# Mutating a nanobody against a PTS transporter IIB subunit

The target was subunit IIB of a PTS mannose/fructose/sorbose transporter from Bacillota.

Target sequence: MIIHYRVDERVIHGQTTTKLTKETTIHGIIVVDDKIAADPFMKQLYKTTLPESIKVYCFDTEKALKKLPEADASQKNYLVIFKYPTTVAALIERGYRLSSQLNIGPQSVREGSAYIMPMIGLLPEEIQALDIIEQAGTKIILNPQFMTPNYTWKEARTKANLK

Starting nanobody, numbered sequentially rather than by an antibody scheme: EVQLVESGGGLVQPGRSLTLSCAASGFTVSDYKMTWYRQAPGKQRELVAFINGKIKGVADSVKGRFTISRDNAKNSIYLQMNSLRPEDTALYYCAAGGYFGPGGKWIPDYWGQGTQVTVSS

Predicted starting complex, target first:
Amino acid sequence: MIIHYRVDERVIHGQTTTKLTKETTIHGIIVVDDKIAADPFMKQLYKTTLPESIKVYCFDTEKALKKLPEADASQKNYLVIFKYPTTVAALIERGYRLSSQLNIGPQSVREGSAYIMPMIGLLPEEIQALDIIEQAGTKIILNPQFMTPNYTWKEARTKANLK
Amino acid sequence: EVQLVESGGGLVQPGRSLTLSCAASGFTVSDYKMTWYRQAPGKQRELVAFINGKIKGVADSVKGRFTISRDNAKNSIYLQMNSLRPEDTALYYCAAGGYFGPGGKWIPDYWGQGTQVTVSS
């Protein structure tokens, strides 16, 4: 089953994997990103940061549409990581529905970003992506450090005074 | 105290080979992710190769020409550079440890001083 969906600019970070492996066994990490999926060097680099018992999969959007339902139905436990929320919205627009909440990790402020909360800045298209994801019925939790207060997208959107 | 000392750089003709060495002290190289970076004039540093345990790789720009290796007895890592080209001219750095940071980039904990590689006729 997919035990956690996360958007995180760092992709694989020790804080995330340490937190989740204390709570349950993780058999695989699925990274969904078109550029990363085309880069075997990045896949190997991710593998170097993880125990050998945890398999790493890097899928583009097309393959993810096929593979994520299989991961949901599996007896093995998967963590699904997206680098950007726009990837999640693209999957939803193509008919995928997340089986649980989407967790938003760190997204650095970039040129054109709106400040949302500490550690989370979003581009206009990323804000629209979170709106699309929420409107499709997915609960969104902004949780960049696991130990800070959690916010729903609705709460964070309101606090940031987004239109 | 952690120290990383690169050596083996120099001036070479195109098509020739060099082996860079990185001698580590203050830690055991087999326990840490080790990386090679390079910085050409006027460019940002780029990750060239990594080794951690049995897992290793090289960047696409040098695939088939460069190989990373480790010698645990000498507490050292090496970058074998074959079929050198003028565009490989750079200051080459050994680095130890790190994490994935902003933008998903690998950020080493420790850096060596660098060794210059110049490929020209």

Every structure and outcome here came from computation, not from an assay.

## 1. I55Y

The binder's I55, in CDR2, lay against Q44, K47 and T48 on a target helix. With tyrosine in its place, interaction with the target was predicted to be strongly disfavoured relative to the starting design. The mutant had no reliable placement, so its contacts were unknown. The ring may have been too bulky for the space.

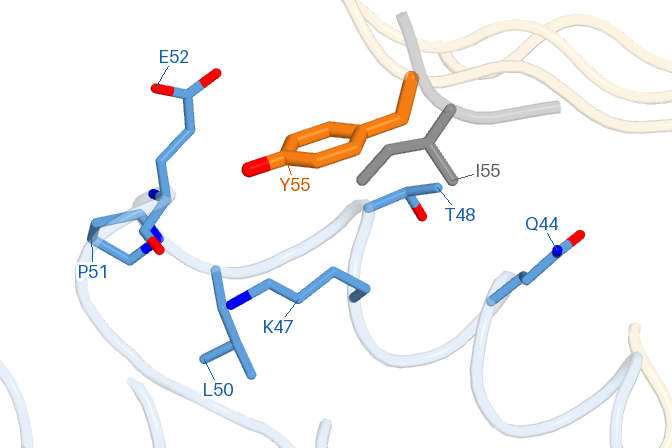
I55Y beside target Q44, K47 and T48, with the old side chain gray, the new one orange and the target's residues blue. The close-ups each come from a single predicted structure, whose polar contacts are dashed; the text follows the consensus of the predictions, so the two can differ.

## 2. F50R

The binder's F50, also in CDR2, covered target F41, Q44, L45 and T48. Mutation to arginine sharply weakened predicted affinity, and the starting design remained the incumbent. No trustworthy complex emerged. A flexible, charged side chain was probably a poor substitute for an aromatic ring over the nonpolar F41 and L45.

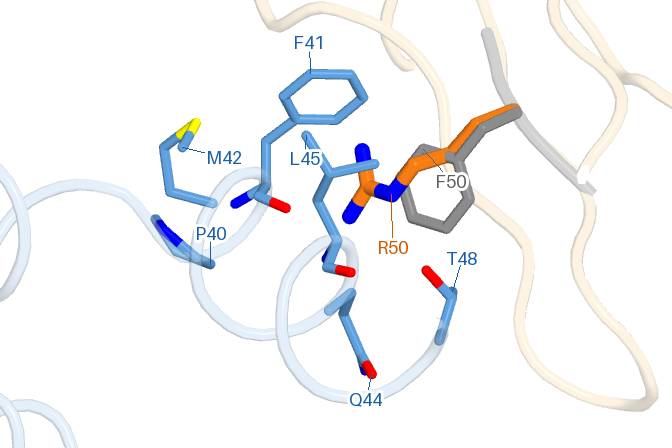
F50R laid onto the earlier design's pose, near target F41, Q44, L45 and T48.

## 3. K33H and F50S

This mutant put histidine at K33 in CDR1, which touched target T48 and T49, and serine at F50, whose ring lay along the same helix. In terms of predicted binding, the pair was a large step backward from the incumbent, and its position on the target was uncertain. Loss of the F50 ring would explain both this result and F50R, but the effect of K33H could not be separated out.

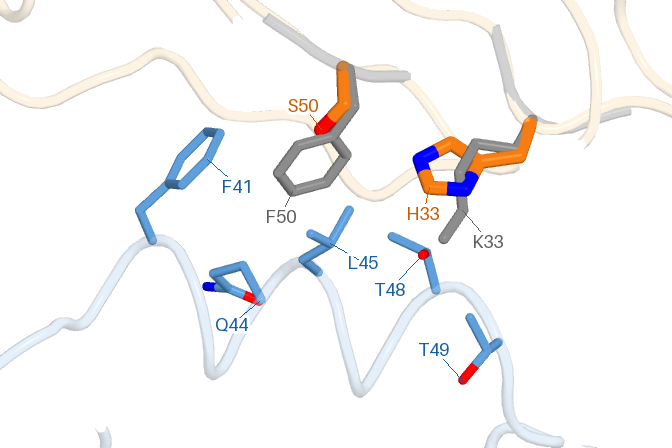
K33H and F50S laid onto the earlier design's pose, with target F41, L45, T48 and T49.

## 4. N52K

N52 in CDR2 rested against target T48 and hydrogen-bonded to its backbone. Lysine here gave a large computed improvement, and the mutant became the incumbent.

K52 kept the contact with T48 but lacked the hydrogen bond, while the binder's F100 gained a contact with target I12. The longer side chain may have let the nanobody settle more favourably, though these modest changes did not fully explain so large a gain.

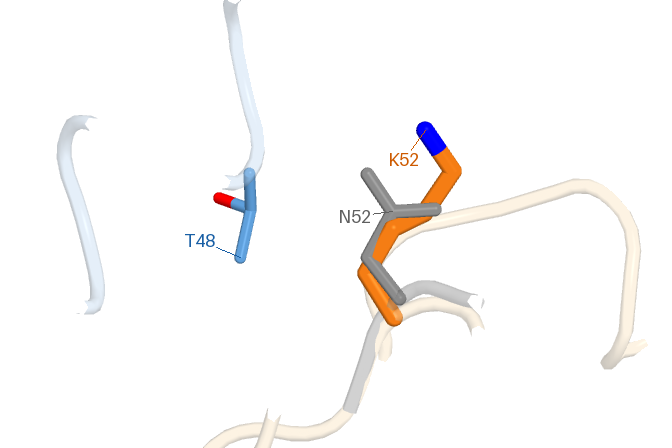
N52K next to target T48.

## 5. P102Y

P102 in CDR3 only grazed target E9, R10 and S108. With P102Y, the modelled interaction was disfavoured, so the N52K design stayed in place. The tyrosine made fuller contact with E9 and S108, a reminder that more contact need not help. A large ring may have been awkward among these polar loop residues.

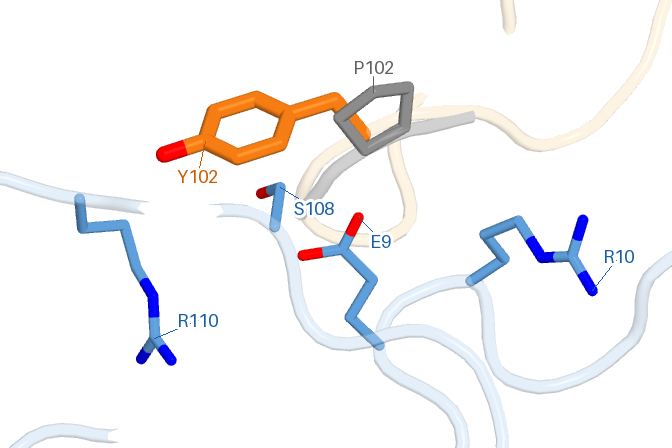
P102Y among target E9, R10, S108 and R110.

## 6. I55S

Serine replaced the binder's I55, which spanned target Q44, K47 and T48. The mutation greatly weakened predicted affinity compared with the incumbent. S55 merely brushed T48, and the binder's F100 lost its contact with target I12. Together with I55Y, this suggested that the site needed a medium-sized nonpolar side chain, long enough to reach the helix without crowding it.

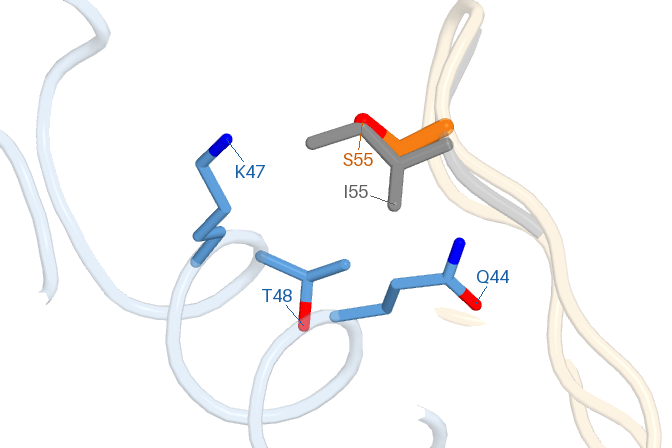
I55S facing target Q44, K47 and T48.

## 7. G57A

G57 in CDR2 made only glancing contact with target F41. For predicted binding, G57A was an improvement over the incumbent, and it was carried forward alongside N52K. The alanine sat against F41, so its methyl group probably filled a small gap beside the ring.

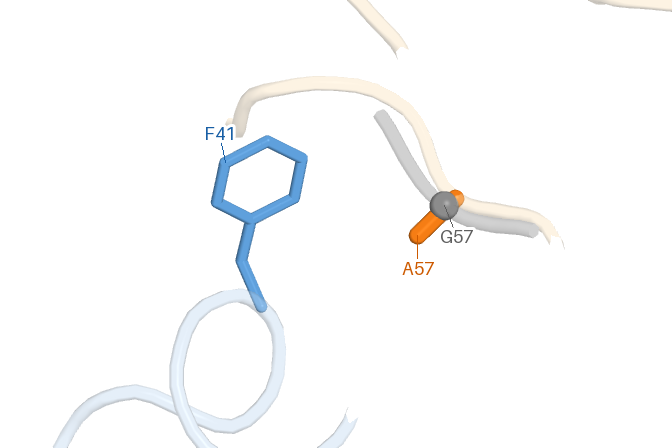
G57A beside target F41.

## 8. A57Y

The binder's new A57, resting on target F41, was enlarged to tyrosine. The computed result was a severe regression from the incumbent, and alanine stayed. The mutant could not be placed with confidence. A spot that accommodated a methyl group may simply have lacked room for a second aromatic ring.

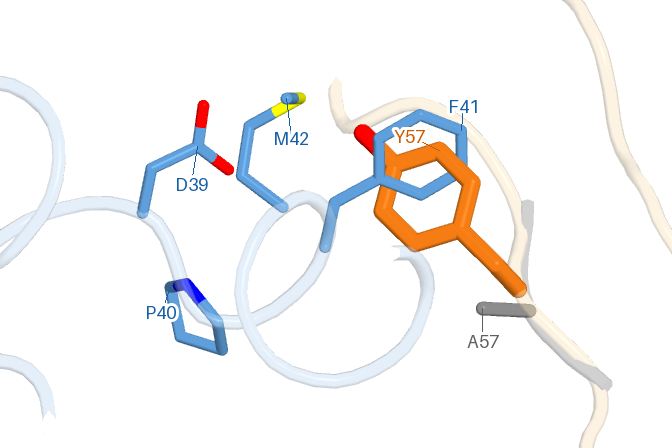
A57Y laid onto the earlier design's pose, near target D39, P40, F41 and M42.

## 9. F100Y

F100 in CDR3 nestled among target R10, L45, Y46 and T49, bridging a loop and the helix. Under F100Y, interaction with the target was expected to be heavily disfavoured, and no dependable binding geometry was found. Tyrosine adds only a hydroxyl, so the site may have been too tight for it or lacked a hydrogen-bonding partner.

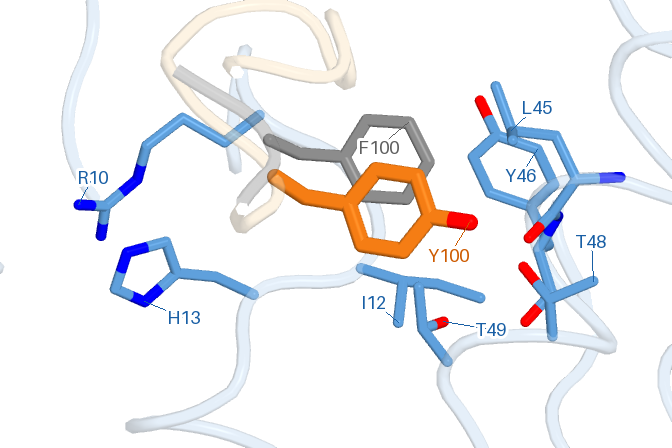
F100Y laid onto the earlier design's pose, among target R10, I12, L45, Y46 and T49.

## 10. F100V

The same binder residue, between target R10 and the helix, was next shortened to valine. This cut predicted affinity far below the incumbent's and again left the complex unresolved. Nonpolar character alone was apparently not enough. The two mutants together pointed to a site matched to phenylalanine's size and shape.

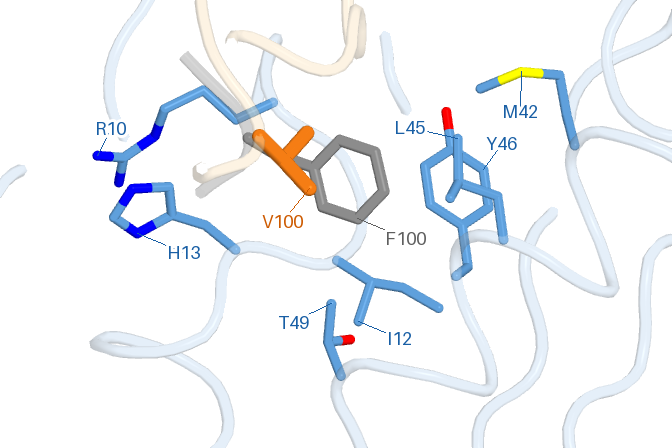
F100V with target R10, I12, L45, Y46 and T49.

## 11. K33L and P102K

Leucine replaced K33 in CDR1, which in the incumbent touched target L45 and T48 and hydrogen-bonded to T48. Lysine replaced P102 in CDR3, which skimmed target E9, R10 and S108. In terms of modelled binding, the pair was a step forward, and both joined N52K and G57A in the incumbent.

L33 lay against L45 and T48 without the hydrogen bond, and K102 leaned on S108. Elsewhere in the binder, K52 gained a hydrogen bond to the target's T48 backbone, A59 met target F41, and G103 lost its backbone hydrogen bond to target E9. Leucine plausibly suited the nonpolar L45, but neither mutation was tried alone, so neither could take the credit.

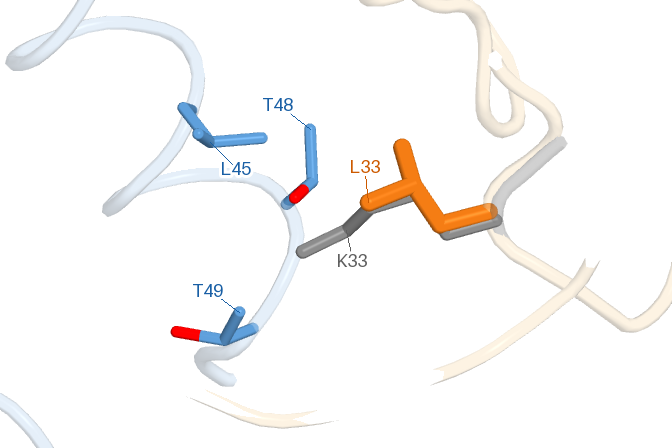
K33L beside target L45, T48 and T49.

## 12. K52L

The binder's K52, now both touching target T48 and hydrogen-bonding to its backbone, became leucine. The prediction was a major regression from the incumbent.

L52 still touched T48, but its side chain could not form the bond. The binder's L33 lost contact with T48, and its I55 with target K47, while its D60 came near the like-charged target D39. New backbone hydrogen bonds from binder G103 to target E9 and from binder G104 to target Y46 did not compensate. The nanobody seemed to have shifted unfavourably on the helix.

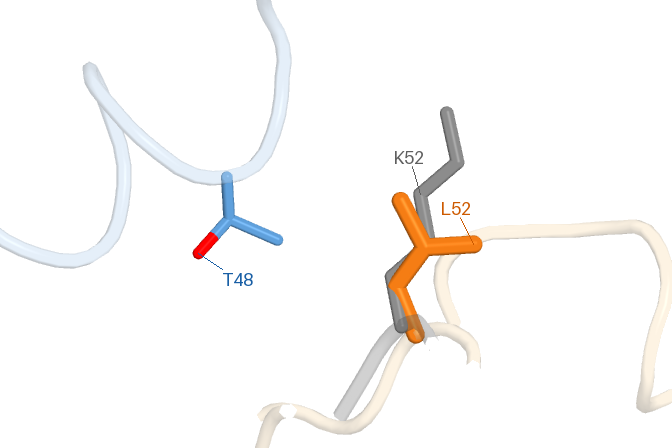
K52L next to target T48.

## 13. A57D

Aspartate was tried at the binder's A57, next to target F41. With this mutation, the predicted interaction was essentially unaffected, and the incumbent kept alanine. D57 also lay against F41. The position seemed to reward a small side chain that reached the ring, and to tolerate charge much better than tyrosine's bulk.

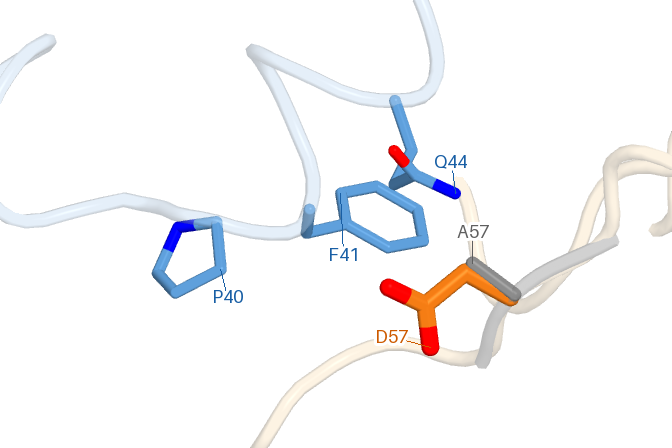
A57D near target P40, F41 and Q44.

## 14. K102R

K102 in CDR3, in contact with target S108, became arginine. This left predicted affinity about where it was, and lysine was retained. R102 kept the S108 contact and added a hydrogen bond to the backbone of target V109. That bond may have done little more than replace one with water, leaving the two long, basic residues interchangeable.

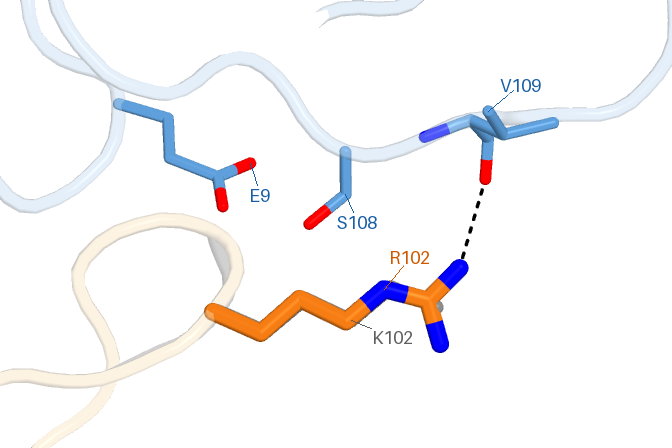
K102R with target E9, S108 and V109.

## 15. K52S

The binder's K52, with its contact and backbone hydrogen bond to target T48, was shortened to serine. For computed binding, this was a long step backward from the incumbent. S52 still touched T48 and hydrogen-bonded to it, but the binder's L33 lost its own T48 contact.

Asparagine, leucine and serine all fared much worse than lysine here, although two of them made hydrogen bonds. Lysine's length or positive charge therefore probably mattered more than the bond itself.

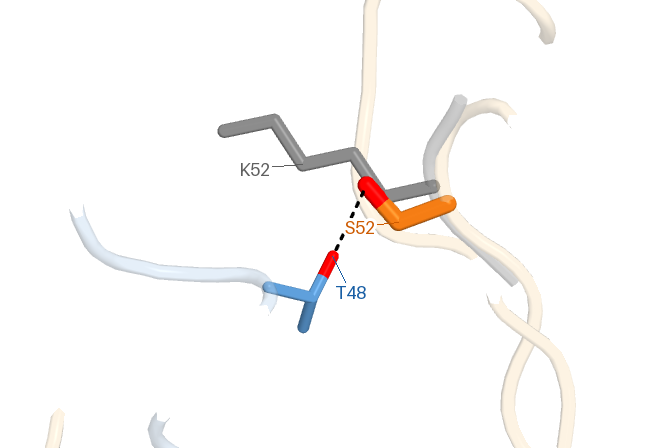
K52S next to target T48.

## 16. G104L

G104 in CDR3 formed a main-chain hydrogen bond with the backbone of target E9. With leucine there, interaction was predicted to be strongly disfavoured relative to the incumbent, and no credible bound arrangement emerged. Glycine probably allowed a close approach or a loop shape that leucine could not.

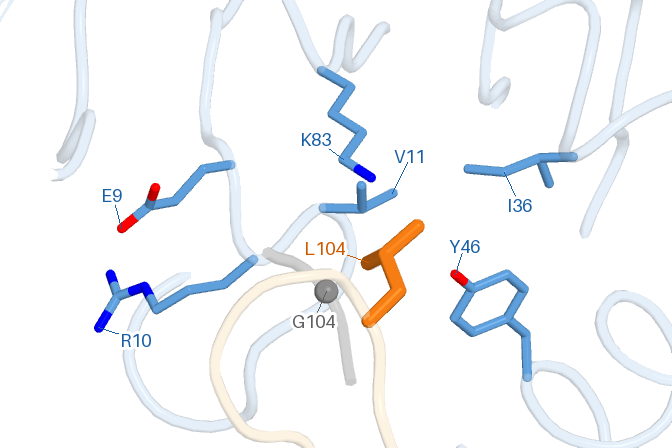
G104L among target E9, R10, V11, Y46 and K83.

## The best design and what the target wanted

The best design carried K33L, N52K, G57A and P102K. It was predicted to bind far better than the starting nanobody, with a confidently modelled interface.

Final sequence: EVQLVESGGGLVQPGRSLTLSCAASGFTVSDYLMTWYRQAPGKQRELVAFIKGKIKAVADSVKGRFTISRDNAKNSIYLQMNSLRPEDTALYYCAAGGYFGKGGKWIPDYWGQGTQVTVSS

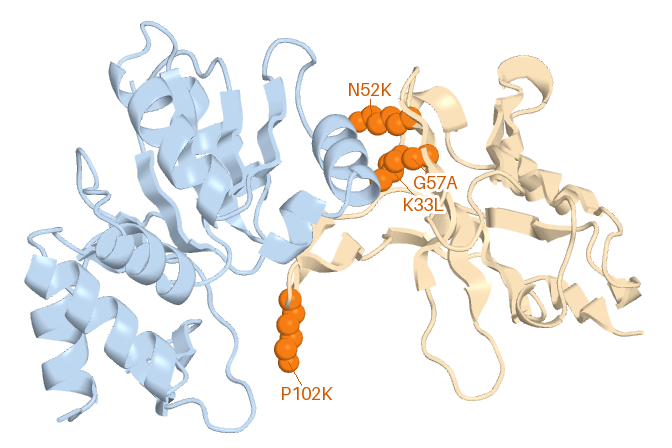
The whole final complex, with the target pale blue, the binder pale orange and the side chains that differ from the start as orange spheres.

The predictions favoured a closely fitted, mostly nonpolar surface along the target helix from F41 to T49. On the binder, that meant phenylalanine at 50, isoleucine at 55 and a small side chain, alanine or aspartate, at 57. The binder's L47, A59 and W106 also lined this helix but were never varied. Beside target T48, binder position 52 strongly preferred lysine.

In CDR3, the predictions favoured phenylalanine at 100, between target R10 and the helix, and glycine at 104, against the backbone of target E9. Leucine at binder position 33 and lysine at 102 helped as a pair, and arginine served equally well at 102.

The binder changes they argued against were tyrosine at 55, 57, 100 or 102, shrinking I55 or F100, replacing F50 or K52, and adding bulk at G104. An extra contact or hydrogen bond was not, by itself, a sign of better predicted binding.